# Fitting an antibody to the helices and acidic loops of a DUF7660 protein

The surface this antibody covered had two chemical characters. Its helices offered hydrophobic side chains bordered by polar ones, while nearby loops presented negatively charged glutamates. It belonged to a DUF7660 domain-containing protein from the Terrabacteria group.

Target sequence: MLRGRDQVLDALDELLAELRAYAAWENSTLETFLDAFAALLGSIENAYVNSGRPVPDDAWAVVADAVRGARFYE

Starting antibody Fv: VH: EVQLVQSGAEVKKPGASVKVSCKASGYISPKYRMHWVRQAPGQGLEWIGGIIPAYGDTYYRRKFQGRVTMTADTSTSTVYMELSSLRSEDTAVYYCARLPPLIPPGPDGVDYWGQGTLVTVSS VL: DVQVTQSPSSLSASVGDRVTITCRSSQSLEIWLGFNGLSWYLHKPGKAPQLLIYDASNRASGVPDRFSGSGSGTDFTLTISSLQPEDFATYYCLQHSSPEATFGQGTKVEIK

Folding the sequences together gives this model.
């Protein structure tokens, strides 16, 4: 059992629902989203520091945050 | 350090088009959305739209949809805004800018603004 | 389609006064990890706008500590704790919900 995996699946479900509702994202194409996701995931500690939040212990939680942030990361 | 340098002032007649350029220093990422903002005399700041130069992804304020076109040339680090079917109320100073990102990296280099370009529309 | 309403439209104040300006958004600006897409700008005629506050409460580099921002979600405040002669200007809030942005209508701060 992959503990915490559902956090990433939940994030993806949320994003799919947003796309189907024609939500406006900064990174709204496959290329811009994947580029932003990779960049954000590689530096996400800075986002936790800048938002005053602890870095999660759980890597699934970090990936879920990166998936959600990739909508808007520049 | 980043500087945004815009083309010079323009005088146009109603019904014409204007194309304003904005050249960035070579280190600004072409993956950042560049925005255009204007201020008409006696009015507030008004956002027009923006473009991601690397991808050509544009997003325009609904008011300008159909009249504005934004383009980019990444080889020269330049973005352009073209506004067509000009009216006297389009008289304004037009700015290009990198606005604060939604997910800020820190307190330095959060935004950049061009010096502004006066566009005057008169008969 | 985010609406942003600034209050007041103008005010008169003296050097040394405490000034507060409010900005209200029709939608929550808190999108990811508690970041708020709300900034405050100072604008003087003939100059490009100057960023004061980003993410609701963070001062931009070089901005004096008399400028402070507060609020989250839909209600935001800019405070100038002791107005200085160079602070007489027009102030704008900016919501940045990417890819779009919206400025408030502005607050003109005038010398009394």
């Amino acid at each position: 059992m992959l503990r915490g995996r559902d956090q990433v699946l939940d994030a993806l479900d949320e994003l799919l629902a947003e796309l189907r509702a024609y939500a406006a994202w900064e990174n709204s194409t496959l290329e811009t989203f994947l580029d932003a996701f990779a960049a954000l995931l590689g530096s996400i500690e800075n986002a936790y520091v800048n938002s005053g939040r602890p870095v999660p212990d759980d890597a699934w939680a970090v990936v879920a945050d990166a998936v959600r942030g990739a909508r808007f990361y520049e | 350090e980043v500087q945004l340098v815009q083309s010079g002032a323009e005088v146009k007649k109603p019904g014409a088009s204007v194309k304003v350029s904005c050249k960035a220093s070579g280190y600004i990422s072409p993956k950042y959305r560049m925005h255009w903002v204007r201020q008409a005399p006696g009015q507030g700041l008004e956002w027009i739209g923006g473009i991601i130069p690397a991808y050509g992804d544009t997003y325009y304020r609904r008011k300008f949809q159909g009249r504005v076109t934004m383009t980019a040339d990444t080889s020269t680090s330049t973005v352009y805004m073209e506004l067509s079917s000009l009216r006297s109320e389009d008289t304004a100073v037009y700015y290009c800018a990198r606005l604060p990102p939604l997910i800020p990296p820190g307190p330095d280099g959060v935004d950049y603004w061009g010096q502004g370009t006066l566009v005057t529309v008169s008969s | 389609d985010v609406q942003v309403t600034q209050s007041p439209s103008s005010l008169s104040a003296s050097v040394g006064d405490r000034v507060t300006i409010t900005c209200r958004s029709s939608q929550s600006l808190e999108i990811w990890l508690g970041f708020n897409g709300l900034s405050w700008y100072l604008h003087k005629p003939g100059k490009a706008p100057q960023l004061l506050i980003y993410d609701a409460s963070n001062r931009a580099s070089g901005v004096p500590d008399r400028f402070s921002g507060s609020g989250s979600g839909t209600d935001f405040t800019l405070t100038i704790s002791s107005l200085q002669p160079e602070d007489f200007a027009t102030y704008y809030c900016l919501q940045h919900s990417s890819p779009e942005a919206t400025f408030g209508q502005g607050t003109k701060v005038e010398i009394k």

All structures here were predicted, and each verdict on binding came from a computed assessment of the interface rather than from measurement. Every step was compared with the baseline, the best design up to that point. Numbering is sequential along each chain, and antibody residues are labelled heavy or light.

## CDR-L3 and the acidic loops

The first step, light H96R in CDR-L3, ranked better and became the baseline. The histidine had only grazed target Glu74, whereas the arginine formed salt bridges with both Glu26 and Glu74. Arginine is longer and more reliably charged than histidine, which probably suited it to this acidic patch. Light Leu33 also gained contact with target Ala47.

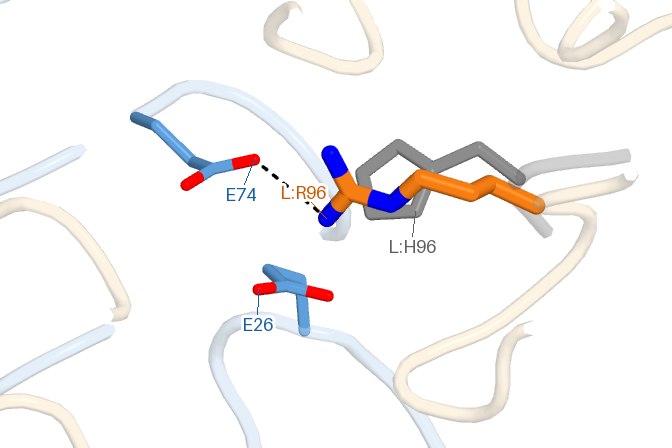
Light H96R, with the old side chain in gray, the new one in orange, and target Glu26 and Glu74 in blue. These views use one predicted model apiece and draw its polar contacts as dashes; the text counts only contacts that most of the models share.

## CDR-L1 and the helical face

With light W32S + F35S in CDR-L1, predicted binding was far weaker. Light Trp32 had lain against target Leu40, Ile44, Ala47, Asp65, Arg68 and Gly69, hydrogen-bonding to the Asp65 backbone. Its replacement retained Arg68 and bonded to the Gly69 backbone. Light Phe35 had rested on target Asn50 and Ser51, but serine there found no lasting partner. Losing aromatic surface was the likely cost, although neighbouring contacts also shifted and this step could not apportion blame between the mutations.

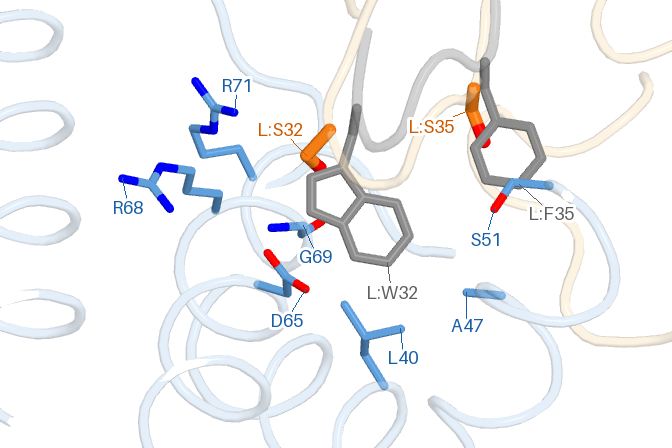
Light W32S + F35S among target Leu40, Ala47, Ser51, Asp65, Arg68, Gly69 and Arg71.

Light F35Y ranked about level with the baseline and was not kept. The tyrosine stayed against target Ser51 and exchanged contact with Asn50 for a hydrogen bond to the Ala47 backbone, while light Leu33 lost touch with that alanine. The gains and losses may have cancelled.

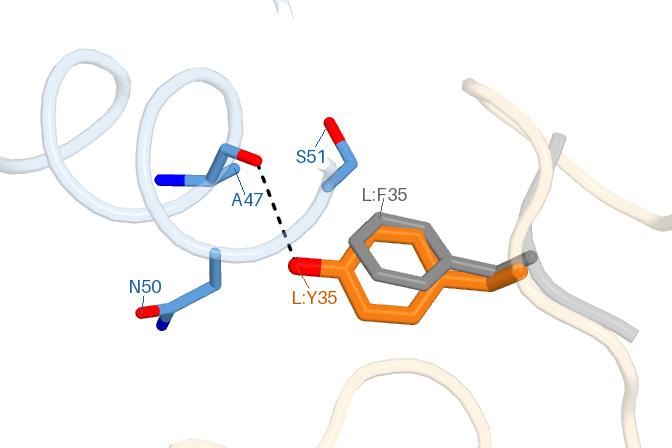
Light F35Y beside target Ala47, Asn50 and Ser51.

## The heavy loops and CDR-L3

Heavy R33Y, in CDR-H1, ranked worse. The arginine had held target Glu26 through a salt bridge and a hydrogen bond to its backbone, but tyrosine hardly reached it. A neutral ring was apparently a poor substitute for a positive charge beside this glutamate.

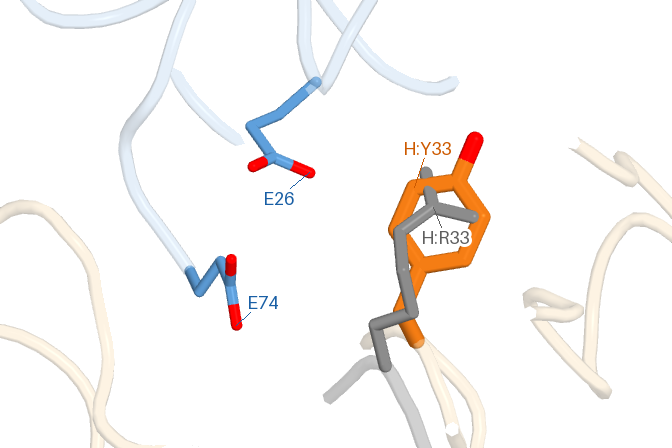
Heavy R33Y with target Glu26 and Glu74.

Next came heavy P107T in CDR-H3, which left predicted binding essentially unchanged and was set aside. The proline had merely brushed target Asn50, and threonine made no consistent contact, suggesting a peripheral position. The backbone of heavy Pro105 lost its hydrogen bond to target Asn50 without evident penalty.

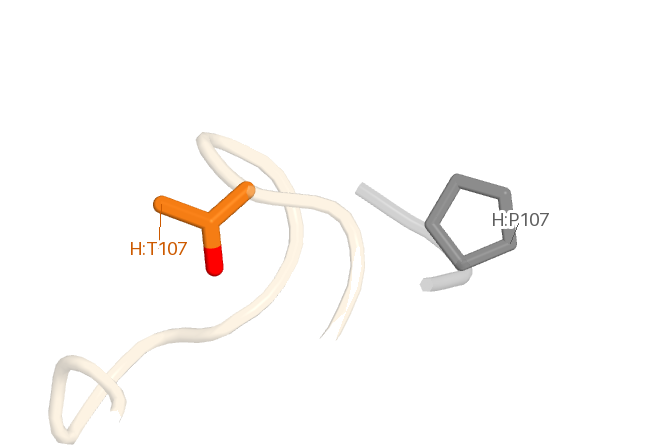
Heavy P107T, with the old binder laid onto the new pose and no target residue near enough to draw.

Heavy Y32R in CDR-H1 strengthened predicted binding and joined light H96R in the baseline. Both the old and new side chains leaned against target Glu74, and no salt bridge appeared there. Elsewhere, the backbone of heavy Leu102 gained a hydrogen bond to that glutamate, while heavy Lys31 lost some packing against target Asp35. The new bond or the extra positive charge near the acidic patch may have helped, but the contacts did not settle the reason.

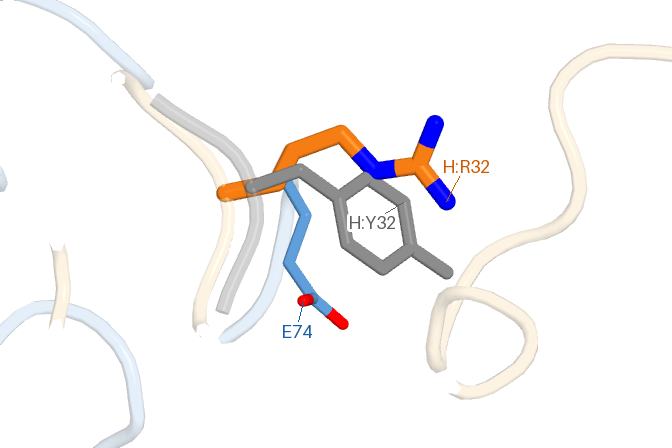
Heavy Y32R next to target Glu74.

On this new baseline, heavy R33I ranked far worse. Isoleucine only skimmed target Glu26 and Glu74, giving up the arginine's salt bridge and backbone hydrogen bond with Glu26. Heavy Tyr59 picked up a bond to that backbone, but heavy Leu102 and light Ser98 lost their hydrogen bonds to the glutamates. As with tyrosine, the missing long, charged side chain seemed the likeliest cause.

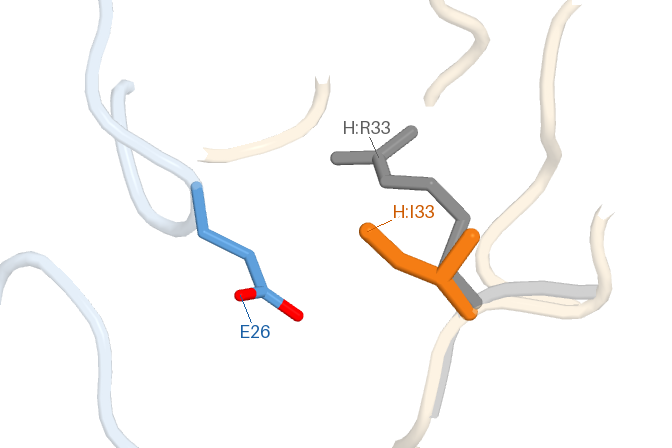
Heavy R33I alongside target Glu26.

Predicted binding was much weaker with light R96Y. In the baseline, this arginine paired with target Glu74, whereas the tyrosine had no stable contact with the target. A new backbone hydrogen bond between heavy Ile103 and that glutamate did not compensate. Arginine had now outranked both histidine and tyrosine here, pointing to a need for charge and reach.

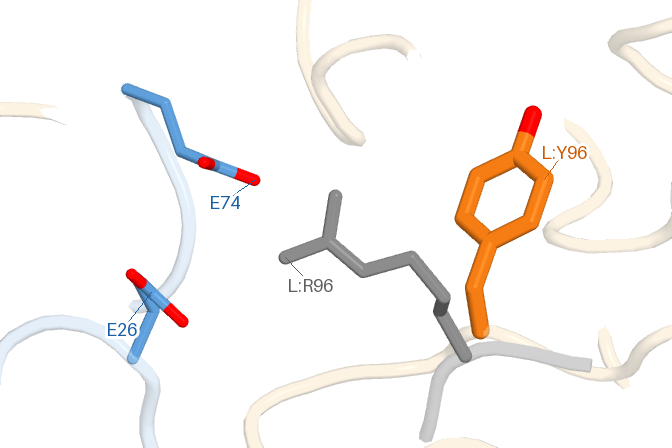
Light R96Y with target Glu26 and Glu74.

## CDR-H3 between loop and helix

The paired mutations heavy L102K + P105I ranked better, and both were carried forward. At heavy position 102, lysine traded the leucine's contact with target Phe72 for a salt bridge to Glu26, keeping its backbone hydrogen bond to Glu74. At heavy position 105, proline had sat at the fringe of target Asn46 and Asn50, while isoleucine nestled against Ser43, Asn46, Ala47 and Tyr73. Light Ser98, meanwhile, loosened its hold on target Glu26 and Phe72. Charge pairing, fuller packing or both could explain the gain, since neither mutation was tested alone.

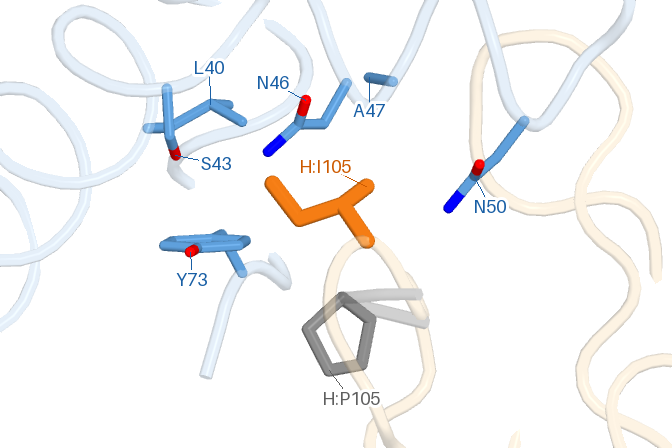
Heavy P105I among target Leu40, Ser43, Asn46, Ala47, Asn50 and Tyr73.

## The light loops and CDR-H1

Light F35Y, tried again on the updated baseline, made no appreciable difference to the ranking. Tyrosine once more bonded to the backbone of target Ala47, preserving the phenylalanine's contacts with Ala47 and Ser51 but not Asn50. Either ring seemed acceptable, and phenylalanine stayed.

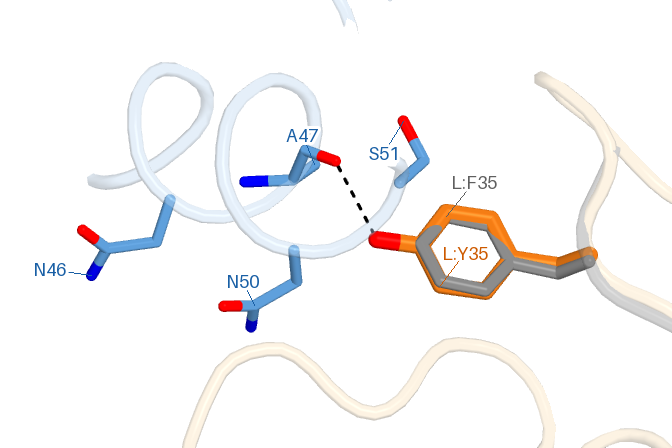
Light F35Y near target Asn46, Ala47, Asn50 and Ser51.

Light S97R in CDR-L3 ranked about the same and was not adopted. Serine and arginine alike made only glancing contact with target Phe72. Although adjacent to light Arg96, the new arginine found no acidic partner, which suggested that the placement of a positive charge mattered.

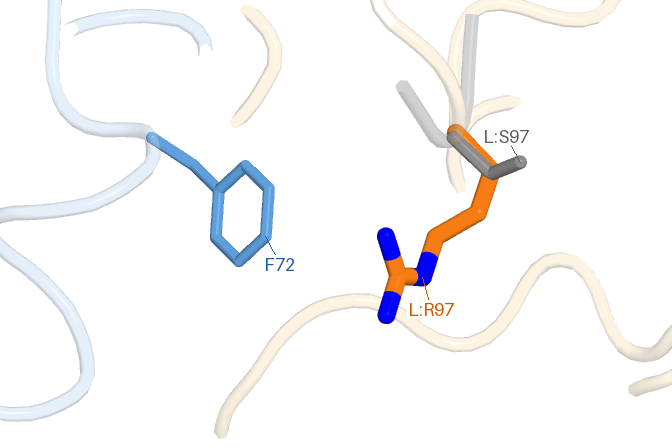
Light S97R beside target Phe72.

Light W32Y made predicted binding far weaker. Tyrosine preserved the hydrogen bond to the target Asp65 backbone and the contacts with Asp65, Arg68 and Gly69, but lost the tryptophan's reach to Leu40, Ile44 and Ala47. Because the hydrogen bond survived, the likely lesson was that the larger indole ring was needed to cover these hydrophobic residues.

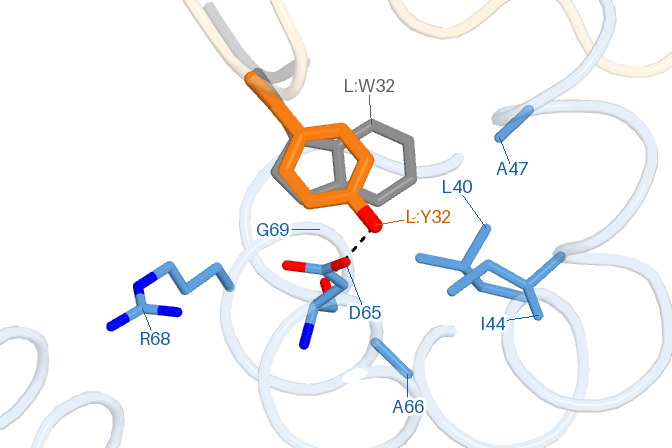
Light W32Y amid target Leu40, Ile44, Ala47, Asp65, Ala66, Arg68 and Gly69.

The combination heavy R33I + light W32F ranked far below the baseline. The isoleucine's backbone bonded to target Glu74, but the arginine's links to Glu26 were gone. Phenylalanine, like tyrosine, missed target Leu40, Ile44 and Ala47, and it also lacked a donor for the Asp65 backbone. Heavy R33I had already been very costly alone on an earlier baseline, so the share due to light W32F remained unknown.

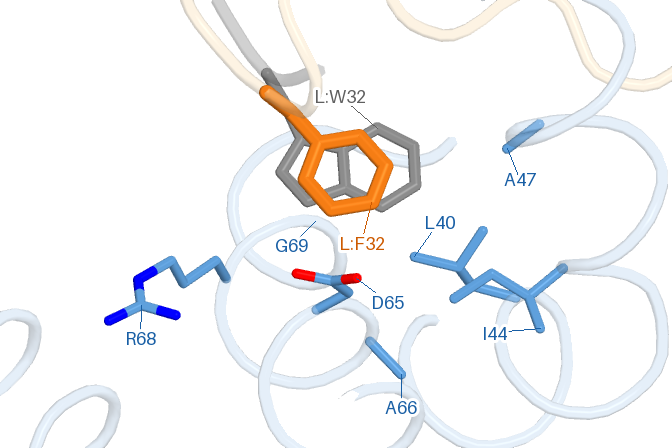
Light W32F amid target Leu40, Ile44, Ala47, Asp65, Ala66, Arg68 and Gly69.

## Around the heavy-chain lysines

Predicted binding held roughly steady with heavy K31R + light S98N, in CDR-H1 and CDR-L3, and the baseline stood. Arginine maintained the lysine's salt bridge to target Asp35 and added some packing there. The serine had scarcely met target Phe72, and asparagine made no regular contact. Conserving a charge while altering a marginal position plausibly changed little.

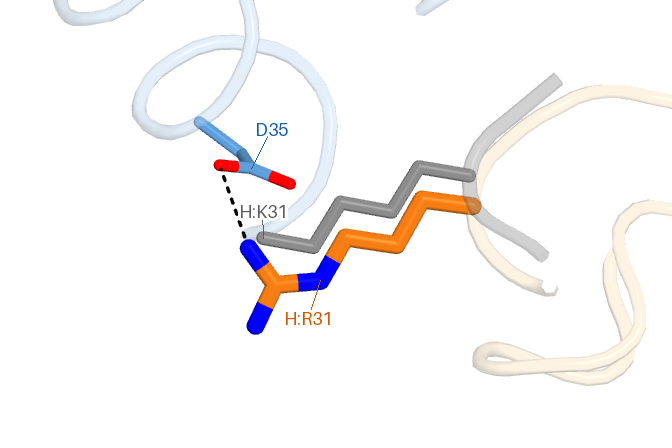
Heavy K31R facing target Asp35.

Heavy K102R in CDR-H3 ranked on a par with the baseline, so lysine remained. Where lysine had a salt bridge to target Glu26 and a backbone hydrogen bond to Glu74, arginine formed salt bridges with both and lay against Glu26 and Phe72. The richer contacts brought no clear benefit, perhaps because lysine already supplied the useful charge.

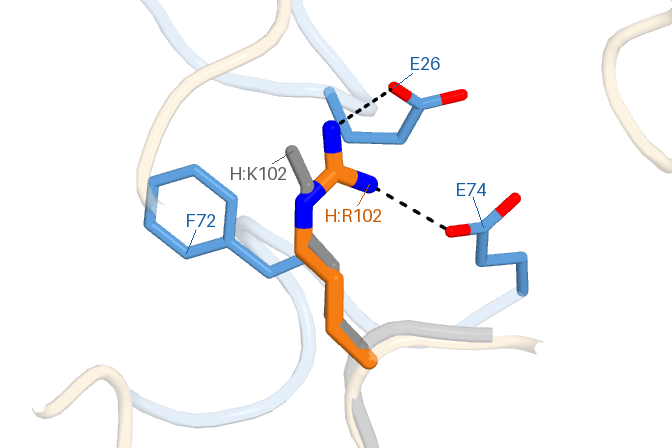
Heavy K102R with target Glu26, Phe72 and Glu74.

## The whole interface

The best design carried light H96R and heavy Y32R + L102K + P105I. It ranked far better than the start, and its interface was predicted with confidence.

Final antibody Fv: VH: EVQLVQSGAEVKKPGASVKVSCKASGYISPKRRMHWVRQAPGQGLEWIGGIIPAYGDTYYRRKFQGRVTMTADTSTSTVYMELSSLRSEDTAVYYCARLPPKIPIGPDGVDYWGQGTLVTVSS VL: DVQVTQSPSSLSASVGDRVTITCRSSQSLEIWLGFNGLSWYLHKPGKAPQLLIYDASNRASGVPDRFSGSGSGTDFTLTISSLQPEDFATYYCLQRSSPEATFGQGTKVEIK

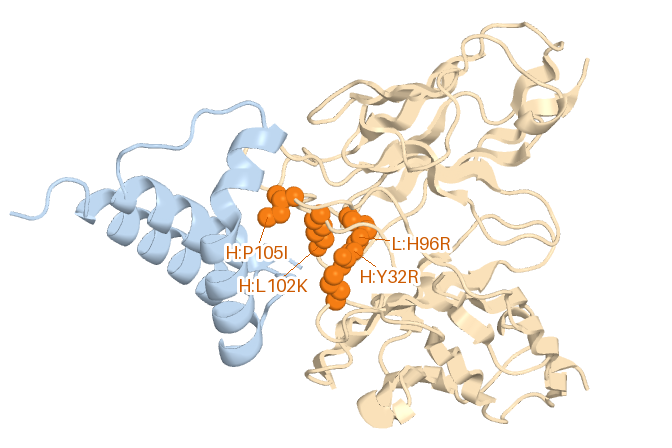
The final complex, with the target in pale blue, the antibody in pale orange, and side chains that differ from the start as orange spheres.

At the target's acidic loops, the predictions favored long, positively charged side chains: heavy Arg33 and either lysine or arginine at heavy position 102 for Glu26, with light Arg96 and heavy Arg32 beside Glu74. Nearby, target Asp35 was met by heavy Tyr55 and either basic residue at heavy position 31.

On the helices, they favored broad hydrophobic coverage, above all from light Trp32 spanning target Leu40, Ile44 and Ala47. Phenylalanine and tyrosine served about equally at light position 35, and heavy Ile105 added packing, though its benefit was seen only together with heavy Lys102.

The changes to avoid, by these predictions, were shrinking light Trp32 and replacing heavy Arg33 or light Arg96 with neutral residues. Mutations at the margins, such as heavy position 107 and light position 97, offered little, even when they added a positive charge.